# Minibinder variants against RuvC

The target was the bacterial crossover junction endodeoxyribonuclease RuvC.

Target sequence: MRVIGIDPGTRHLGWGVVERHGSRVIHVAHGVVDVDTDGAFAARLVEIDDALCEVVAKHAPVAGAVETLFFAKDAQSAAKLGHARGVVLLRLSRAGVAVHEYAPALVKRTVVGRGAADKKQVAMVMTAVLGLKEPPRSDAADALAIAMTHLHVANFQAALAASGLPPPPPRRRARHPAGPETPGKGVGGLAAALRRAKG

Starting binder: GEEEIEDFLYYVDRYVAEIFKGKPELLERFREKFGQLISIEDLREAVQNAKDLADYEGDPLHGLAVALFELIAKVLNADPELREYWFSQ

All structures and binding outcomes here were computed, with no affinity measurements behind them.

## Binder helix 4 and its neighbours

Trial 1 combined N49->S, D52->G, E57->D and F69->V, and computed binding fell sharply. In the starting design, binder F69 had nestled among target L106, T110, H152, V153 and F156. Valine may have been too small to fill that space, but the variant could not be placed reliably, and the other edits could have contributed.

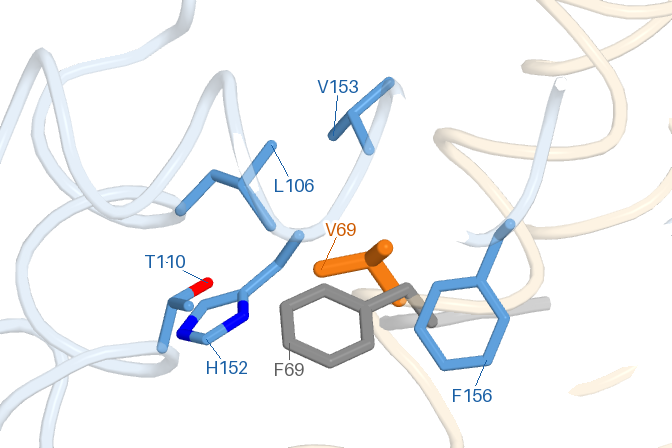
F69->V beside target L106, T110 and F156, with the old side chain gray, the new one orange and target residues blue. Here and below, any dashes link polar atoms that lie close in one sampled model; a bond that most other predictions lack is treated as absent in the text.

In trial 2, Y11->I, N49->M, F69->R and R83->I were predicted to diminish binding greatly. Burying a charge in place of F69 would plausibly be costly, as would losing R83's hydrogen bonds to the target backbone, though no dependable model of the complex emerged. The starting design remained the incumbent, the best so far.

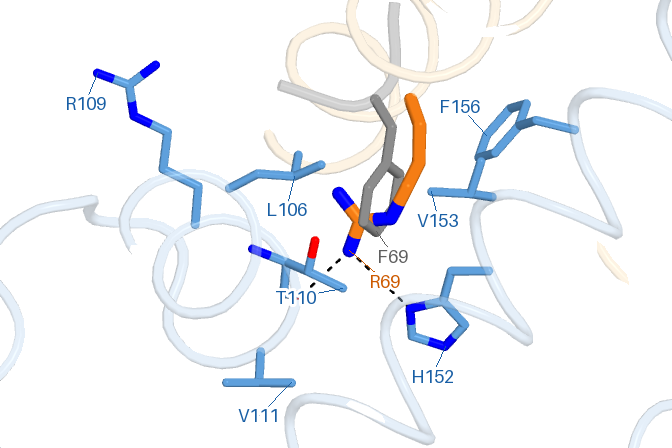
F69->R with target L106, T110, H152 and F156.

Trial 3 made R29->K, N49->L, L61->I and W86->F, leaving predicted binding about level and the incumbent in place. Binder I61 kept target Q157 but lost L160 and A161, while F86 no longer reached target F156. A new contact between binder L49 and target F71 may have compensated.

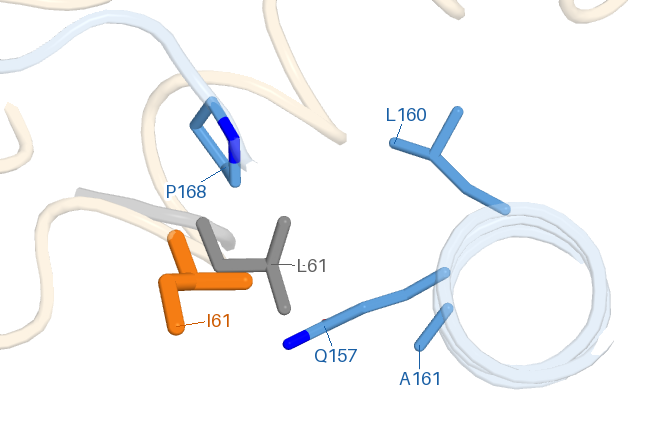
L61->I near target Q157, L160 and A161.

With Y15->G and H62->R in trial 4, computed binding rose sharply. The long arginine kept histidine's hydrogen bond to target Y102 and added bonds to target H100 and the E101 backbone. Glycine gave up most of tyrosine's contact with target F156 and A159, yet binder E18 and I19 now met A159, suggesting that removing the ring made room. Neither edit was tested alone, and both entered the new incumbent.

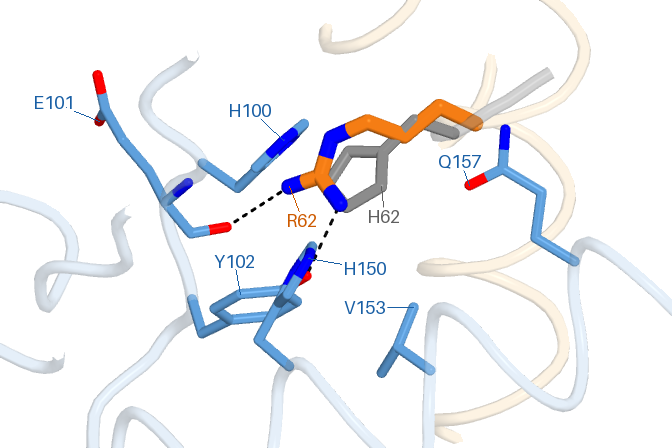
H62->R beside target H100, E101 and Y102.

Trial 5 paired D59->T with L61->S, and predicted binding went down. Binder S61 hydrogen-bonded to target Q157 but lacked leucine's packing against target L160, and T59 lost a faint contact with Q157. Neither edit was kept.

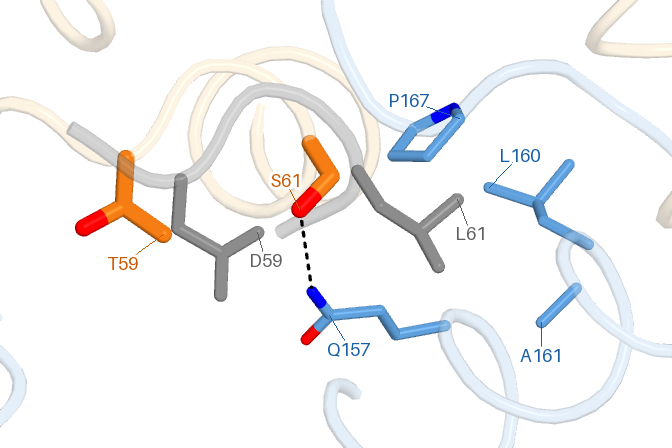
L61->S and D59->T near target Q157 and L160.

R14->Y, Q36->E, R62->N and N77->S, in trial 6, were predicted to diminish binding. The shorter N62 still bonded to target H100 but no longer to Y102 or E101. S77 lost asparagine's bonds to the backbone of target R109 and G113. These losses apparently outweighed the broader packing of binder Y14.

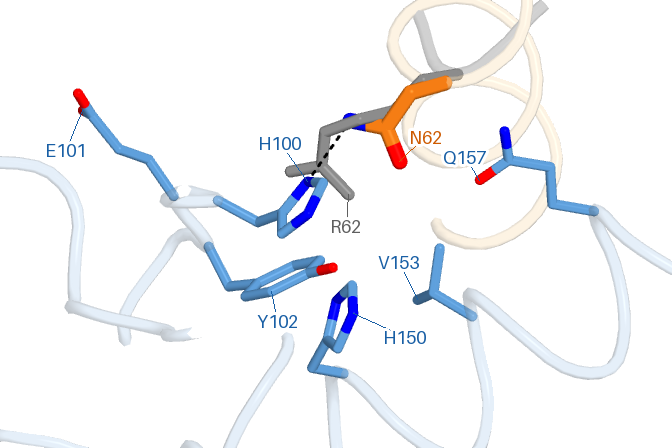
R62->N with target H100, Y102 and Q157.

Trial 7 introduced E18->R, L61->E, L68->M and W86->L, and computed binding declined. Binder residue 18 traded target A159 and A162 for S163, E61 lost target L160, and L86 fell short of target F156. M68 kept leucine's partners, so thinner nonpolar packing at the other positions was a plausible cause.

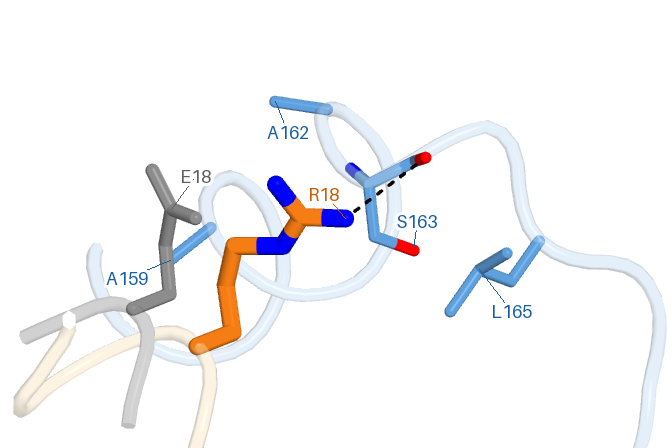
E18->R near target A159, A162 and S163.

## The target surfaces around R109 and L190

Trial 8 tried E4->Q, F34->V, L64->F and N77->H, and predicted binding dropped steeply. V34 still touched target L190. H77 exchanged backbone bonds at target R109 and G113 for one at V112, while binder R83 lost its bonds to target T110 and V111. The bulkier ring may have upset this polar network, although Q4 and F64 also lost glancing contacts.

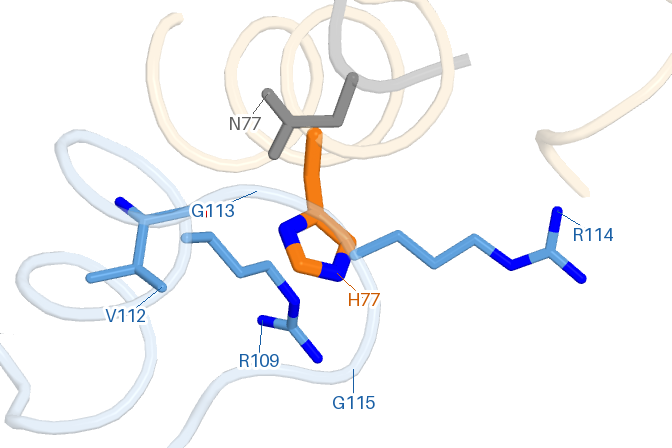
N77->H among target R109, V112, G113 and R114.

After R31->Y and E70->S in trial 9, computed binding went down. Y31 lay against target G189 and L190 as arginine had, but binder F30 lost L190 and binder L9 lost target A191. S70 swapped packing on target L106 for a hydrogen bond to R109, which seemingly did not repay the lost packing.

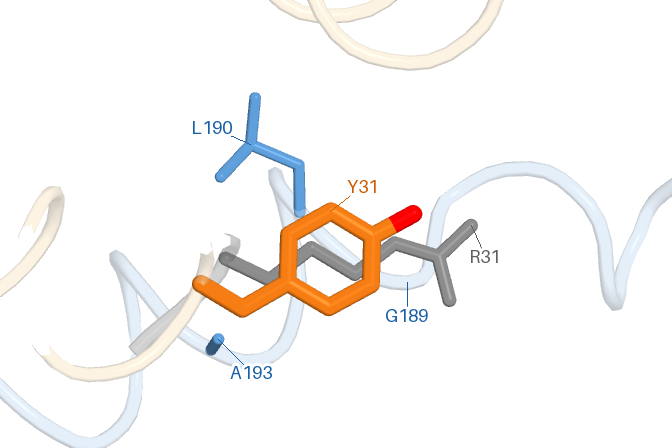
R31->Y beside target G189 and L190.

Trial 10 combined F34->V, R62->H, L68->M and R83->G, which were predicted to boost binding. H62 retained the bond to target Y102 and added packing on target V153, while V34 and M68 kept their predecessors' partners. G83 gave up arginine's backbone bonds, but binder L9 gained target L190 and binder V66 gained Y102. Better overall packing may have tipped the balance, and all four edits were carried forward.

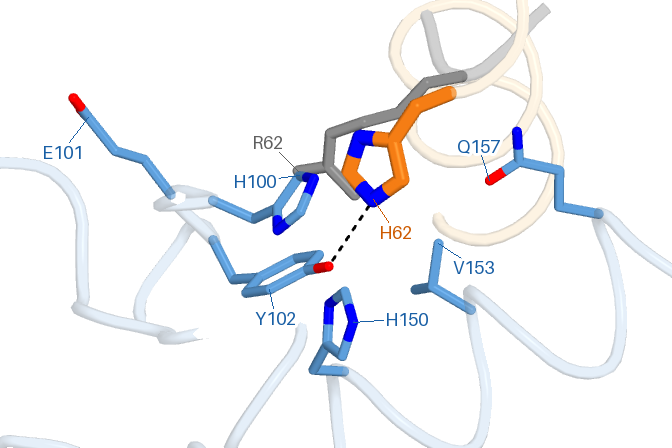
R62->H with target H100, Y102, V153 and Q157.

In trial 11, G15->A, E57->L, V66->I and E70->S sent computed binding far down. A15 pressed on target F156 and L160, I66 stayed on target Y102, and S70 again left target L106. Binder H62 lost its bond to Y102, perhaps crowded by the larger I66, but no single edit could be blamed.

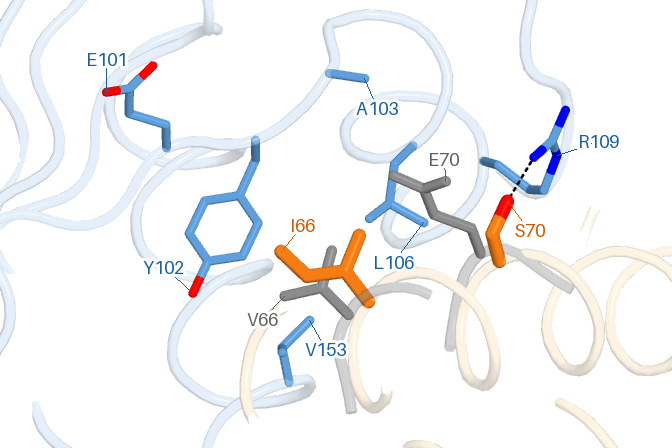
V66->I and E70->S near target Y102, L106 and R109.

Trial 12 made D13->S, R14->S, V34->I and F69->W, and predicted binding decreased. The short serines lost hydrogen bonds to the backbone of target L190 and S163. W69 gained a bond to target T110 but lost F156. The whole binder shifted, and its residues 9, 12 and 34 came away from L190, making individual effects hard to separate.

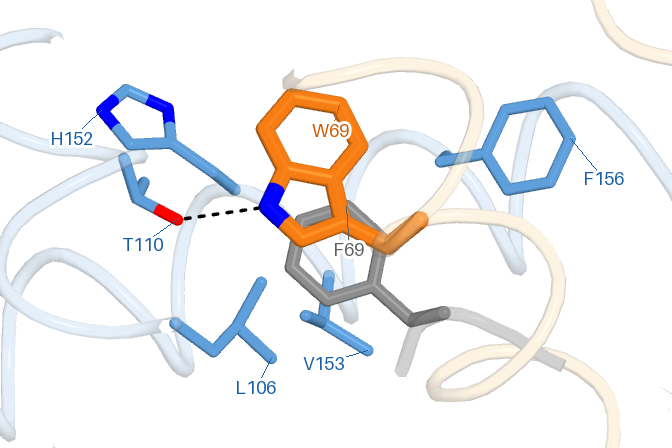
F69->W among target L106, T110, H152 and F156.

M68->L and N77->L, in trial 13, were predicted to diminish binding severely. L68 touched target F156 and L160 just as methionine had. L77 still lay against target R109, but its hydrocarbon side chain could not reproduce asparagine's hydrogen bonds there. Since earlier incumbents had carried L68, the missing amide was the likelier cause.

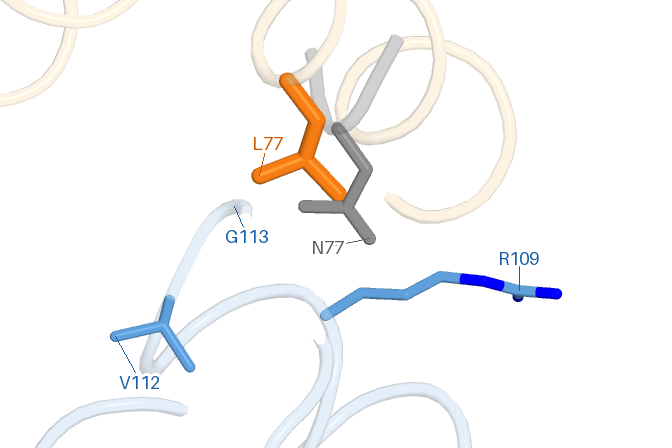
N77->L beside target R109, V112 and G113.

## The target helix around F156 and its surroundings

Trial 14 brought E18->W, M68->G, A73->V and G83->R, and computed binding went up. W18 covered target A159 and A162, small nonpolar residues that plausibly suited a ring better than a carboxylate. G68 only grazed target F156, while binder L64 gained target L160 and V73 stayed on target R109. R83 again bonded to the backbone of target T110 and V111, and binder N77 regained its bond to target G113. The four edits shared the credit and formed the new incumbent.

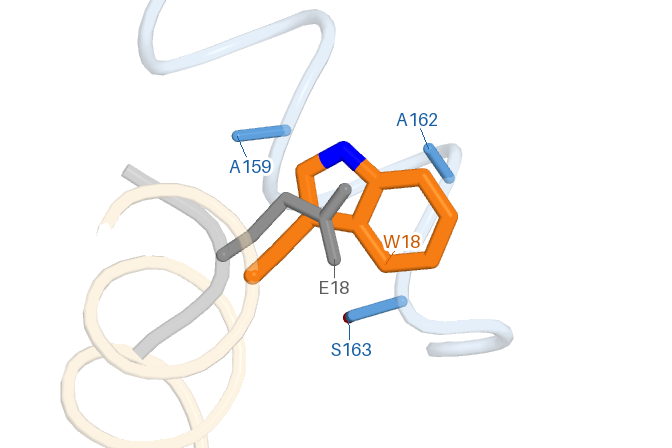
E18->W near target A159, A162 and S163.

Y11->Q and W86->F left predicted binding essentially unchanged in trial 15, and were not adopted. Q11 lost tyrosine's packing on target L165, and F86 merely brushed target F156. New contacts from binder R14 to target S163 and from binder I19 to F156 may have offset this.

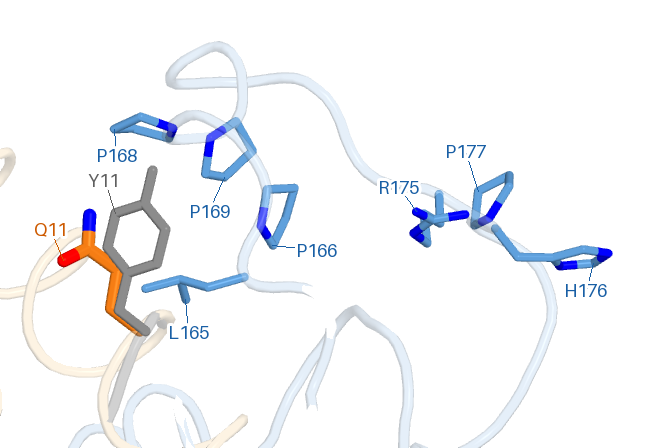
Y11->Q beside target L165, P166 and P168.

Trial 16 paired V12->L with H62->R, and computed binding held steady, so the incumbent stayed. L12 reached target F156 as well as L190. R62 added a bond to target H100, while binder Y56 lost one to target E101. With no evident advantage for arginine here, Y15->G became the likelier source of trial 4's gain, although the surrounding sequence differed.

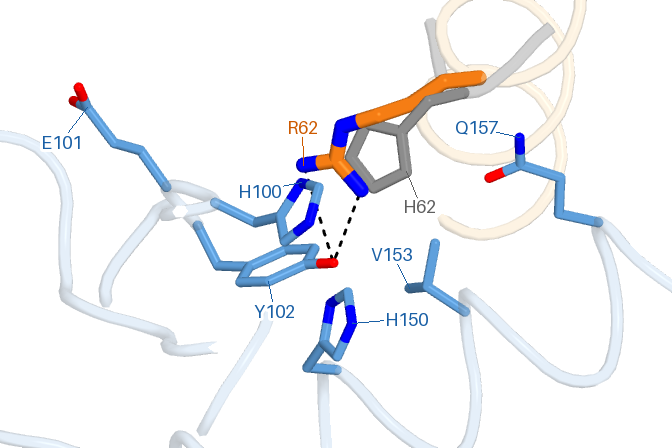
H62->R near target H100, Y102 and Q157.

In trial 17, W18->V, I38->V, K74->Q and S88->Q made little difference to predicted binding and were set aside. V18 still covered target A159 and A162 and also touched S163, suggesting that this patch did not require a large ring. V38 lost a backbone bond to target K198, and the other two positions had little or no target contact.

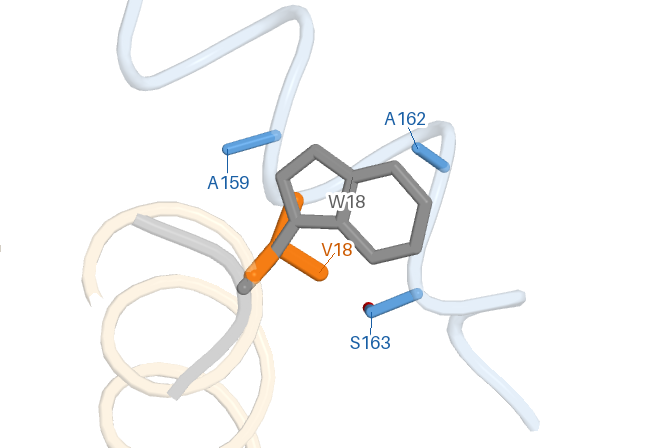
W18->V with target A159, A162 and S163.

Trial 18 combined A46->G, L61->E, I72->V and Q89->R, and computed binding roughly matched that of the incumbent, which was retained. E61 left target Q157, L160 and P168 for P167, V72 stayed on target F156, and the backbone of R89 bonded to target R20. Leucine at binder position 61 thus appeared dispensable in this setting.

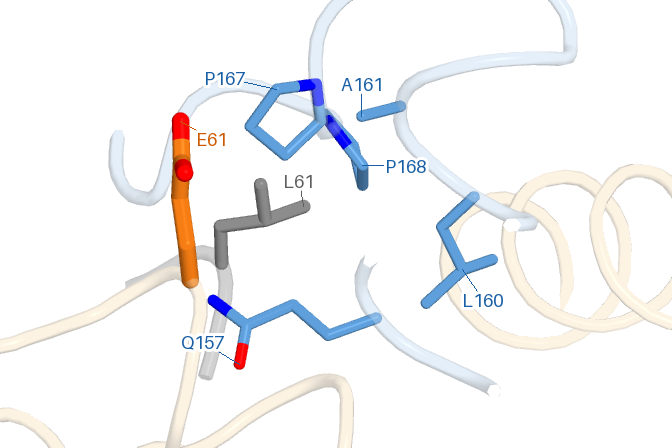
L61->E near target Q157, L160, P167 and P168.

## The whole interface

The best design overall came from trial 14 and was predicted to bind far better than the start. Its net edits were Y15->G, E18->W, F34->V, L68->G and A73->V.

Final binder: GEEEIEDFLYYVDRGVAWIFKGKPELLERFREKVGQLISIEDLREAVQNAKDLADYEGDPLHGLAVAGFELIVKVLNADPELREYWFSQ

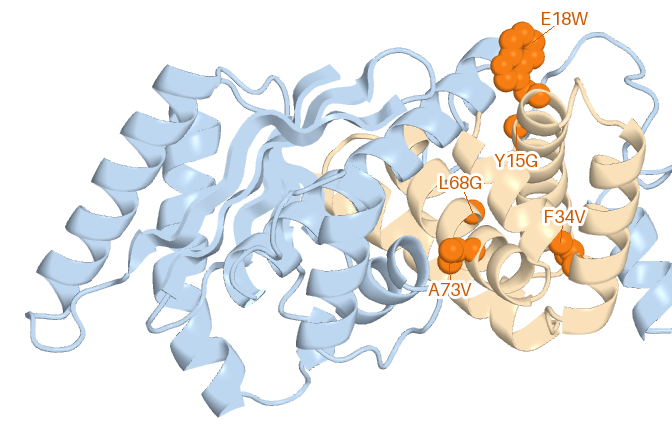
The final complex, with RuvC pale blue, the binder pale orange and side chains that differ from the start as orange spheres.

Because edits always came in groups, the preferences at single positions remained inferences. The predictions favored phenylalanine at binder position 69, against target L106, T110, H152 and V153. They also favored well-placed hydrogen bonds: histidine or arginine at 62 reaching target Y102, and asparagine at 77 reaching the target backbone around R109. Arginine at 83 extended that network but was not essential.

Along target F156 to A162, the favored binder had glycine at 15, tolerated glycine at 68, and placed a nonpolar side chain at 18. Around target L190, it offered the hydrophobic L9, V12, F30 and V34, with D13 bonding to the target backbone. The predictions argued against combinations that replaced binder F69 or N77, shortened D13 and R14, or put serine at 70, even when new hydrogen bonds appeared in return.